Nanobody variants against a Bacillaceae DUF1934 domain-containing protein

Target, a DUF1934 domain-containing protein from Bacillaceae: MGRKGRVKVKGKQGIPVSIDFETLIKDPHGRDKISFQANGLYYKKDDVSYLLFDENHEDRKIKATMKIGKGEVTIIRNGGVMMRHQYRVNETTEGTFSNELGVFQTKAYTKKLQFLVSEGPLKGVLQLGYKLFVGDENAGSYNITVSIKEATI

Starting nanobody, numbered sequentially along the chain: EVQLVESGGGVVQPGGSLRLSCAASGFNFRVSILYWYRQAAGIERELIAAIAFGTQANYVDSVKGRFTISRDNSENTMYLQMNSLRAEDTGLYYCARLDLQLFFSPASDGDLDSWGQGTLVTVSS

Co-folded model of the target and the binder:
Amino acid sequence: MGRKGRVKVKGKQGIPVSIDFETLIKDPHGRDKISFQANGLYYKKDDVSYLLFDENHEDRKIKATMKIGKGEVTIIRNGGVMMRHQYRVNETTEGTFSNELGVFQTKAYTKKLQFLVSEGPLKGVLQLGYKLFVGDENAGSYNITVSIKEATI
Amino acid sequence: EVQLVESGGGVVQPGGSLRLSCAASGFNFRVSILYWYRQAAGIERELIAAIAFGTQANYVDSVKGRFTISRDNSENTMYLQMNSLRAEDTGLYYCARLDLQLFFSPASDGDLDSWGQGTLVTVSS
């Protein structure tokens, strides 16, 4: 009994990946395109895919997790501010972002959610499209494409 | 280029009122989360109020009930109404913003926060 095992689930089970993000943002005042590339870890547990990566901004680091299930994505970001949002296709779902003063509520109506992944070598694409609301105000439409491929050694 | 310019600071007696303004340009104001910070001499900068797109606002306990943060998206301006001012409210007041588009988009290499130069509030008899 006395063996206290240390579980290194993510570090041992994760596949190093290269991740490309492309986000198209549209609201009544204009359109923006944001592109980002990261290296991270991919793993799969109980038919749920997890994508872990760091975002390095000039004034902060953010640790990000994307949990990708059937018809559902959860995005969690931590680093000075905290964000948690769940997206379910054809549903309005709630999310939060918070700082030391408190929590702000958000809502999103998800129009599109599709994740295709193949192995040998690992390659995947997530497409997530939603309309964001804060305090019942339309904060824009977000169309995110996440491209994942196994990192070269 | 992002610009945040505070104004409305001054000298006021205890119990008095001031209204601070933050004029903003160079970013999508409507989809930004806006903040007020203050800094007293010898103390680290303190986040005191934050406001989301609509009327969702949060405050540090020491100003709750006395300060009201608000925004006017048509004029790209944020306000801080300060009532019942106390000597300990003396300091430099800064506005700041978090661009929600950058926050809800996975990663960018831009700053998540930007802030202005500050406006001085002095509460003295």

All structures and binding changes described here are computed, and none is measured.

1. The first design puts tyrosine in place of Gly54, a binder CDR2 residue that only grazes target Glu137. This edit yields a binder predicted to match the starting design, which remains the incumbent. The tyrosine also just brushes Glu137, so the added ring seems to find little to hold.

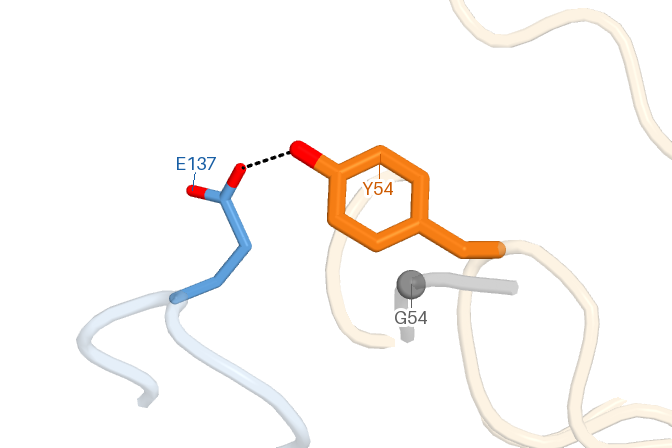
Tyrosine in place of binder Gly54 beside target Glu137, with the old residue gray, the new one orange and the target's residues blue. Each close-up shows one of several predicted models, with close polar atoms joined by dashes; the text counts only contacts that most of the models share.

2. Tyrosine goes in place of Gly110 in CDR3, where the glycine brushes target His57. The edit is binding-neutral in the model and is not kept. The tyrosine lies against target Ile62 and Val81 and hydrogen-bonds to the backbone of Gly79. Binder Phe104 loses target Tyr142, however, which may offset the new contacts.

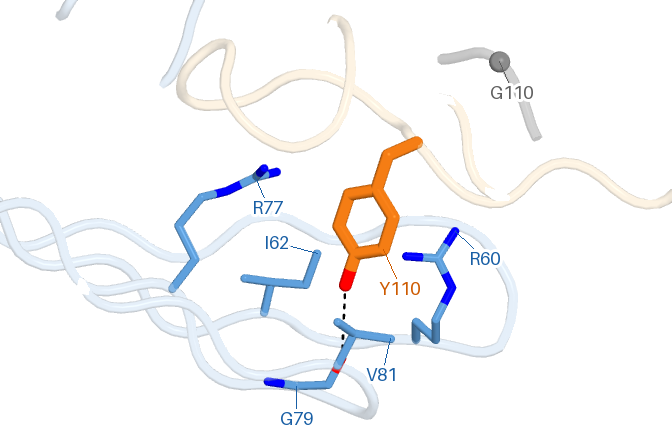
Tyrosine in place of Gly110, with the old binder overlaid on the new pose, near target Ile62, Gly79 and Val81.

3. This design has isoleucine in place of Phe103 and proline in place of Leu112, both in CDR3. Phe103 rests on target Val81, Met83 and Phe97, its backbone hydrogen-bonded to Arg77, while Leu112 meets target His57, Arg60 and Ile62. The variant shows essentially unchanged predicted binding, and the incumbent stays. The pose shifts, Ile103 retains only the Arg77 bond and Phe97, and Pro112 has no lasting contact. The two edits could have opposing effects, but this design cannot separate them.

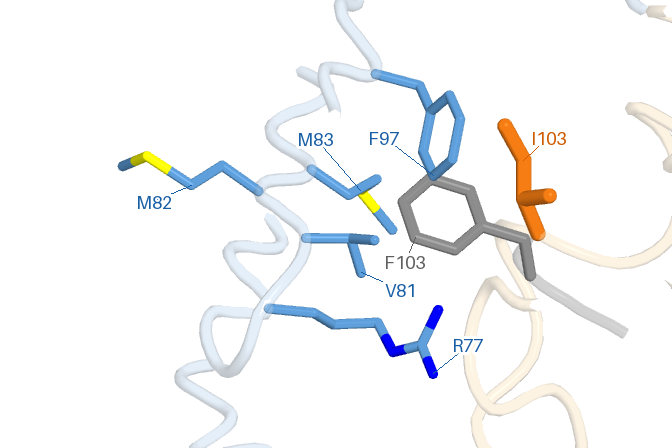
Isoleucine in place of Phe103, among target Arg77, Val81, Met83 and Phe97.

4. Threonine stands in place of Ser108, a CDR3 residue in faint contact with target Phe36, Asn56 and His57. Versus the incumbent, it is predicted to bind about equally well and is set aside. The threonine has no consistent partner on the target, so its extra methyl group probably adds little.

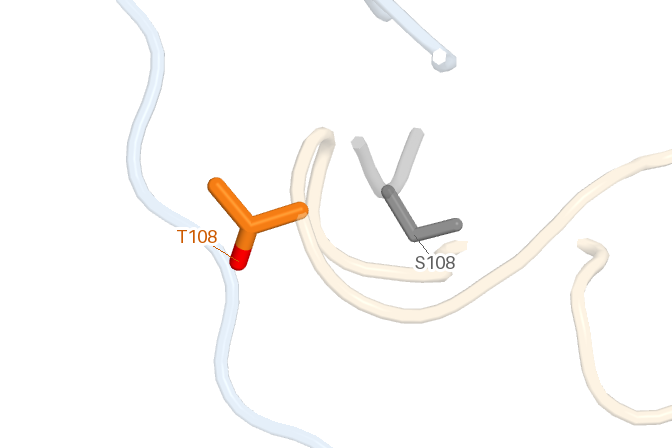
Threonine in place of Ser108, with the old binder overlaid on the new pose and no target residue near enough to draw.

5. Next comes glycine in place of Pro106, which sits against target Phe21 from CDR3. Predicted binding improves, and this design becomes the incumbent. The glycine only skims the target, but its neighbours gain: binder Phe103 meets target Arg77, binder Ala107 meets target Ile34, and the backbone of binder Ser108 hydrogen-bonds to Arg77. Removing proline's backbone constraint plausibly lets the loop settle more closely.

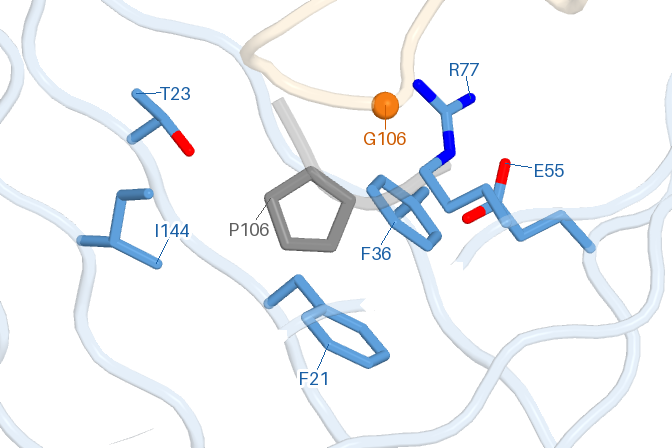
Glycine in place of Pro106, near target Phe21, Phe36, Glu55 and Arg77.

6. Aspartate goes in place of Leu102, a CDR3 residue just within reach of target Ile34. The edit yields a binder computed to be on a par with the incumbent and is not kept. The aspartate makes no stable target contact, which suggests that its charge can stay in water at little cost.

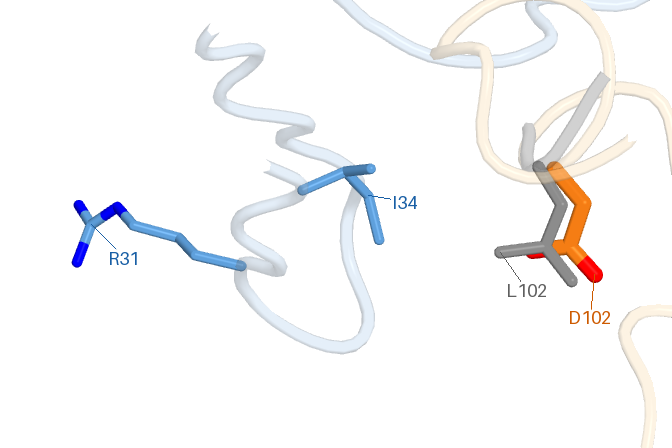
Aspartate in place of Leu102, near target Arg31 and Ile34.

7. This design has methionine in place of Ser105, which fits against target Thr23 and Ile34 from CDR3. The edit is a predicted loss for binding and is dropped. The methionine gives up both partners and only grazes target Phe36 and Arg77, while binder Phe103, Phe104 and Ala107 lose contact with target Arg77, Tyr142 and Ile34, respectively. The longer side chain probably does not fit the serine's space and unsettles the loop.

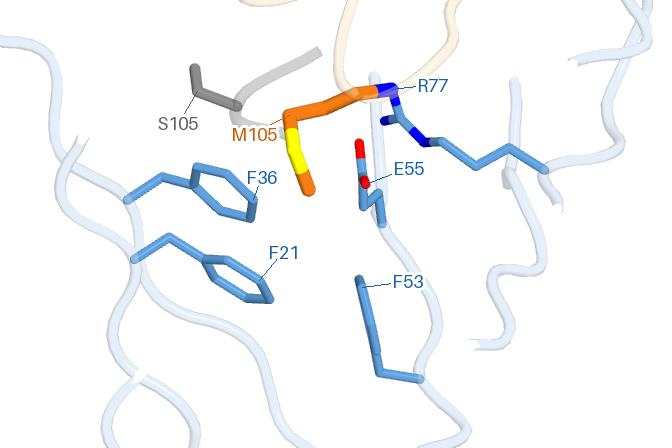
Methionine in place of Ser105, with the old binder overlaid on the new pose, near target Phe21, Phe36 and Arg77.

8. Glycine stands in place of binder Phe53, whose ring extends from CDR2 onto target Val134, Glu137 and Ala139. The variant shows improved predicted binding and becomes the incumbent. The glycine only brushes Val134 and Glu137, and nothing is gained elsewhere, so the contacts do not explain the result. One possibility is that the bulky ring sits awkwardly beside the charged glutamate.

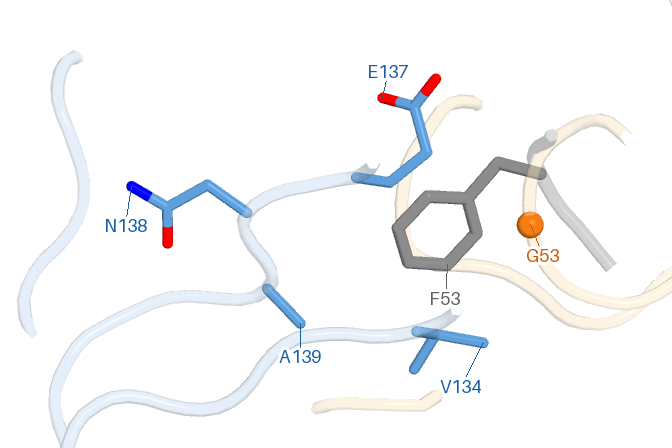
Glycine in place of binder Phe53, beside target Val134, Glu137, Asn138 and Ala139.

9. Lysine goes in place of Gly54, which in this incumbent has no consistent target contact. Versus the incumbent, the design binds about equally well in the model and is not adopted. The lysine comes just within reach of target Glu137 without forming a salt bridge. As with tyrosine, the position seems too peripheral to matter much.

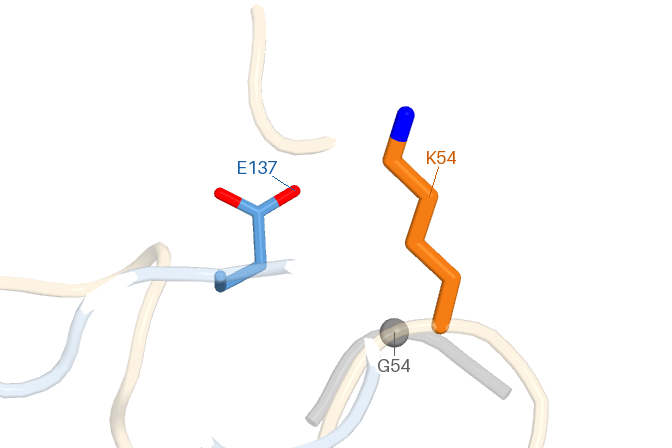
Lysine in place of Gly54, near target Glu137.

10. Here the edit is arginine in place of Phe103, whose ring lies on target Val81, Met83 and Phe97 and whose backbone bonds to Arg77. Predicted binding worsens sharply, and the incumbent stays. The pose shifts, and the arginine loses those interactions, keeping only a glancing contact with Arg77. A positive charge is likely a poor match for a hydrophobic patch bordered by another arginine. Isoleucine, tolerated in the paired edits of design 3, keeps the position nonpolar.

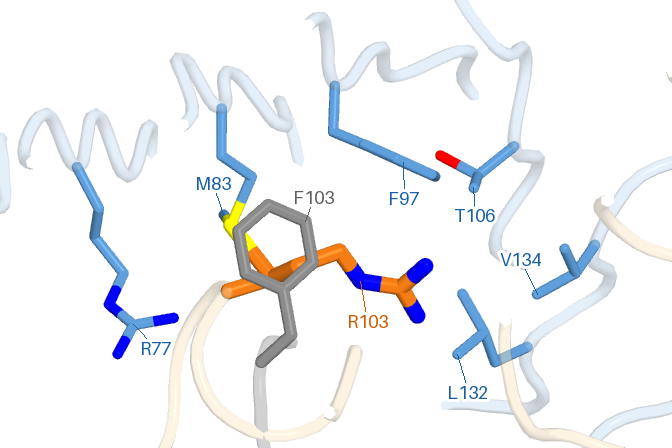
Arginine in place of Phe103, with the old binder overlaid on the new pose, near target Arg77, Met83, Phe97 and Leu132.

11. This design has aspartate in place of binder Phe104, a CDR3 residue that contacts target Met83, Leu132 and Tyr142 and hydrogen-bonds through its backbone to Tyr130. The edit yields a binder predicted to be looser and is dropped. The pose changes, and the aspartate ends up against target Arg60 instead. The likely cause is the cost of burying a carboxylate among the ring's nonpolar partners.

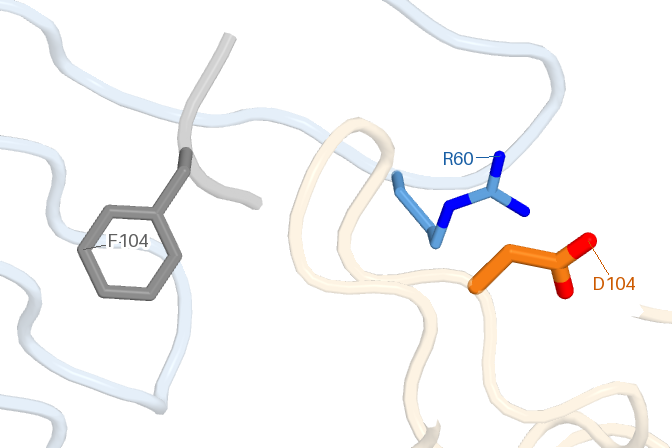
Aspartate in place of binder Phe104, with the old binder overlaid on the new pose, beside target Arg60.

12. CDR1 receives threonine in place of Arg30 and methionine in place of Ile33. Arg30 forms a salt bridge with target Glu137, and Ile33 touches target Phe97. The pair is a predicted gain for binding, and both edits enter the incumbent. Thr30 only grazes Glu137, while Met33 keeps Phe97 and also reaches target Phe104. Wider contact with these aromatic rings may outweigh the lost salt bridge, though neither edit is tested alone.

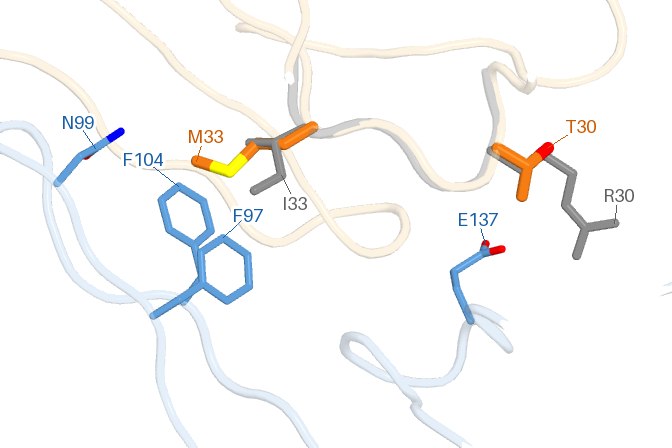
Threonine in place of Arg30 and methionine in place of Ile33, with target Phe97, Asn99, Phe104 and Glu137.

13. Proline in place of Leu112 now appears alone, in an incumbent where the leucine has no lasting target contact. The variant shows improved computed binding and becomes the incumbent. The proline also stays clear of the target, but binder Phe103 gains target Phe97, and framework Arg71 forms a salt bridge with target Glu137. The effect is probably indirect, through the shape or stiffness of CDR3. In design 3, the accompanying isoleucine or the contacts that Leu112 gives up there may mask it.

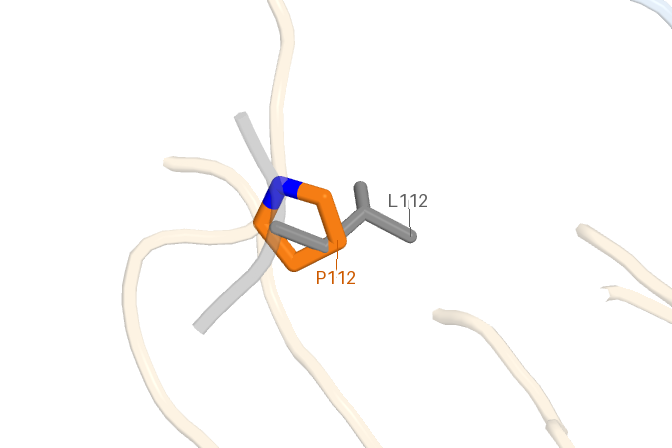
Proline in place of Leu112, with no target residue near enough to draw.

14. Aspartate goes in place of Gln56, a CDR2 residue that lies against target Phe104 and Gln105 and hydrogen-bonds to the latter's backbone. Versus the incumbent, it is expected to bind about equally well and is not kept. The aspartate retains target Phe104 and the backbone bond, which may be what counts here. Binder Arg71 and Asn73 lose their links to target Glu137 at no evident cost.

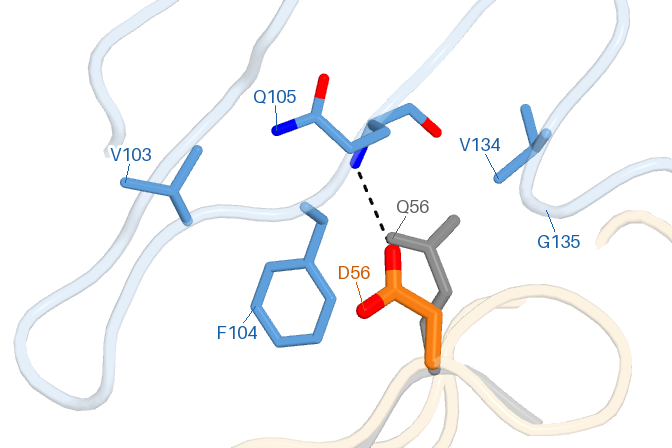
Aspartate in place of Gln56, beside target Val103, Phe104 and Gln105.

15. The same position takes asparagine in place of Gln56, again starting from the glutamine's contacts with target Phe104 and Gln105. Predicted binding holds, and the incumbent stays. Asparagine preserves the same ring contact and backbone bond as aspartate, suggesting that a shorter polar side chain serves whether neutral or acidic.

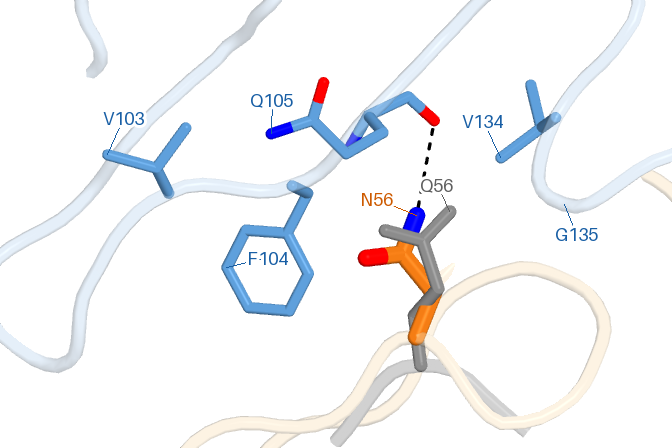
Asparagine in place of Gln56, beside target Val103, Phe104 and Gln105.

16. Asparagine stands in place of Asp109, a CDR3 residue that touches target His57 and Ile62 and forms a salt bridge with Arg60. The edit yields a binder modelled as equivalent to the incumbent and is set aside. The asparagine stays against the same residues without the salt bridge, so shape may matter more here than charge.

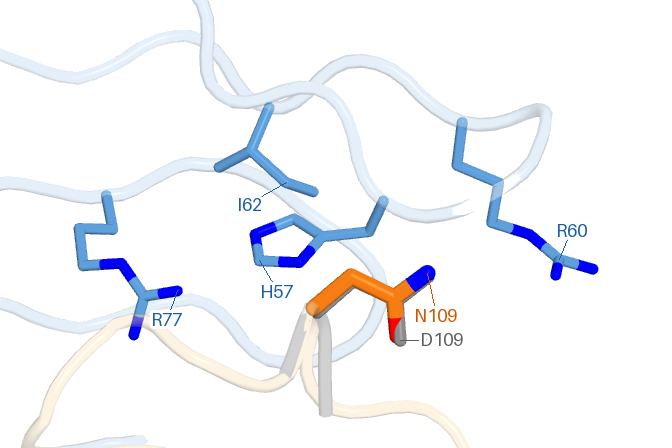
Asparagine in place of Asp109, among target His57, Arg60, Ile62 and Arg77.

17. This design has histidine in place of binder Phe104, now nestled among target Met83, Phe97, Thr106 and Leu132. The edit is predicted to be binding-neutral and is not kept. Histidine retains all these partners except Thr106. Set beside the aspartate result, this suggests that the site accepts some polarity in a flat aromatic ring.

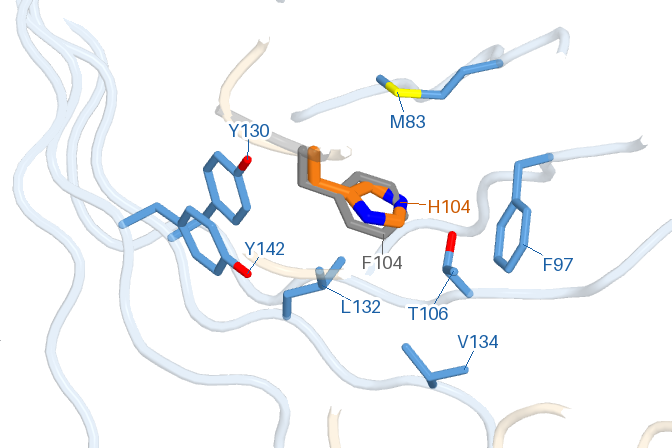
Histidine in place of binder Phe104, among target Met83, Phe97, Thr106 and Leu132.

18. Glutamine goes in place of Asn28, a CDR1 residue that hydrogen-bonds to target Asp27 and leans on His29. The variant shows about the same predicted binding, and the incumbent stays. The glutamine loses both interactions and only skims target Pro28, so these polar contacts probably contribute little.

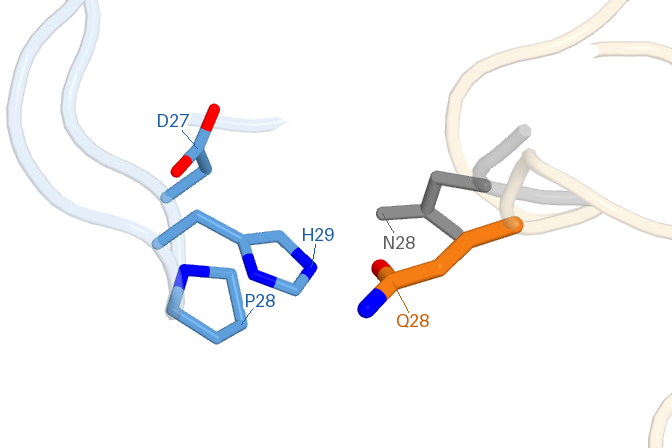
Glutamine in place of Asn28, near target Asp27, Pro28 and His29.

The best of the series is design 13, which has a confidently modelled interface and is predicted to bind far better than the start. It carries threonine in place of Arg30, methionine in place of Ile33, glycine in place of both Phe53 and Pro106, and proline in place of Leu112.

Final sequence: EVQLVESGGGVVQPGGSLRLSCAASGFNFTVSMLYWYRQAAGIERELIAAIAGGTQANYVDSVKGRFTISRDNSENTMYLQMNSLRAEDTGLYYCARLDLQLFFSGASDGDPDSWGQGTLVTVSS

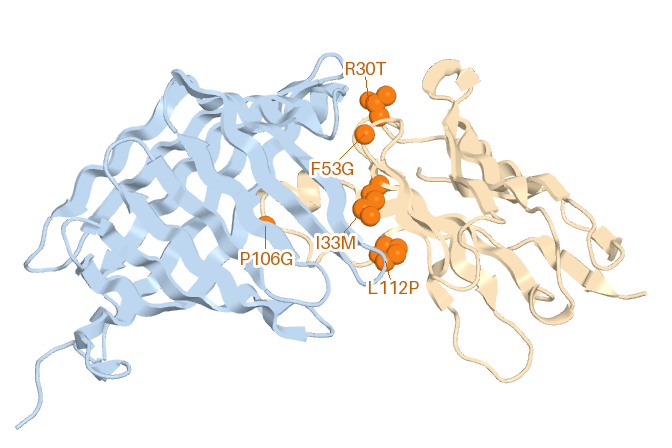
The whole final complex, with the target pale blue, the binder pale orange and the side chains that differ from the start as orange spheres.

The predictions favor a binder that covers the target's hydrophobic surface at Val81, Met83, Phe97 and Leu132 with CDR3 positions 103 and 104. Phenylalanine suits both. Histidine also serves at 104, while isoleucine at 103 is tolerated in the one pairing tried. Binder Met33 extends this cover across target Phe97 and Phe104, although its benefit cannot be separated from that of Thr30.

Around these anchors, the predictions favor a small residue at binder position 105, glycine at 53 and 106, and proline at 112, apparently for loop fit more than direct contact. Binder position 56 accepts several polar side chains that keep the bond to the backbone of target Gln105, and the edits tried at 28, 54, 102, 108, 109 and 110 make little difference. What the predictions disfavor is a long side chain at binder position 105 and charge on the hydrophobic surface, as with aspartate at 104 and, above all, arginine at 103.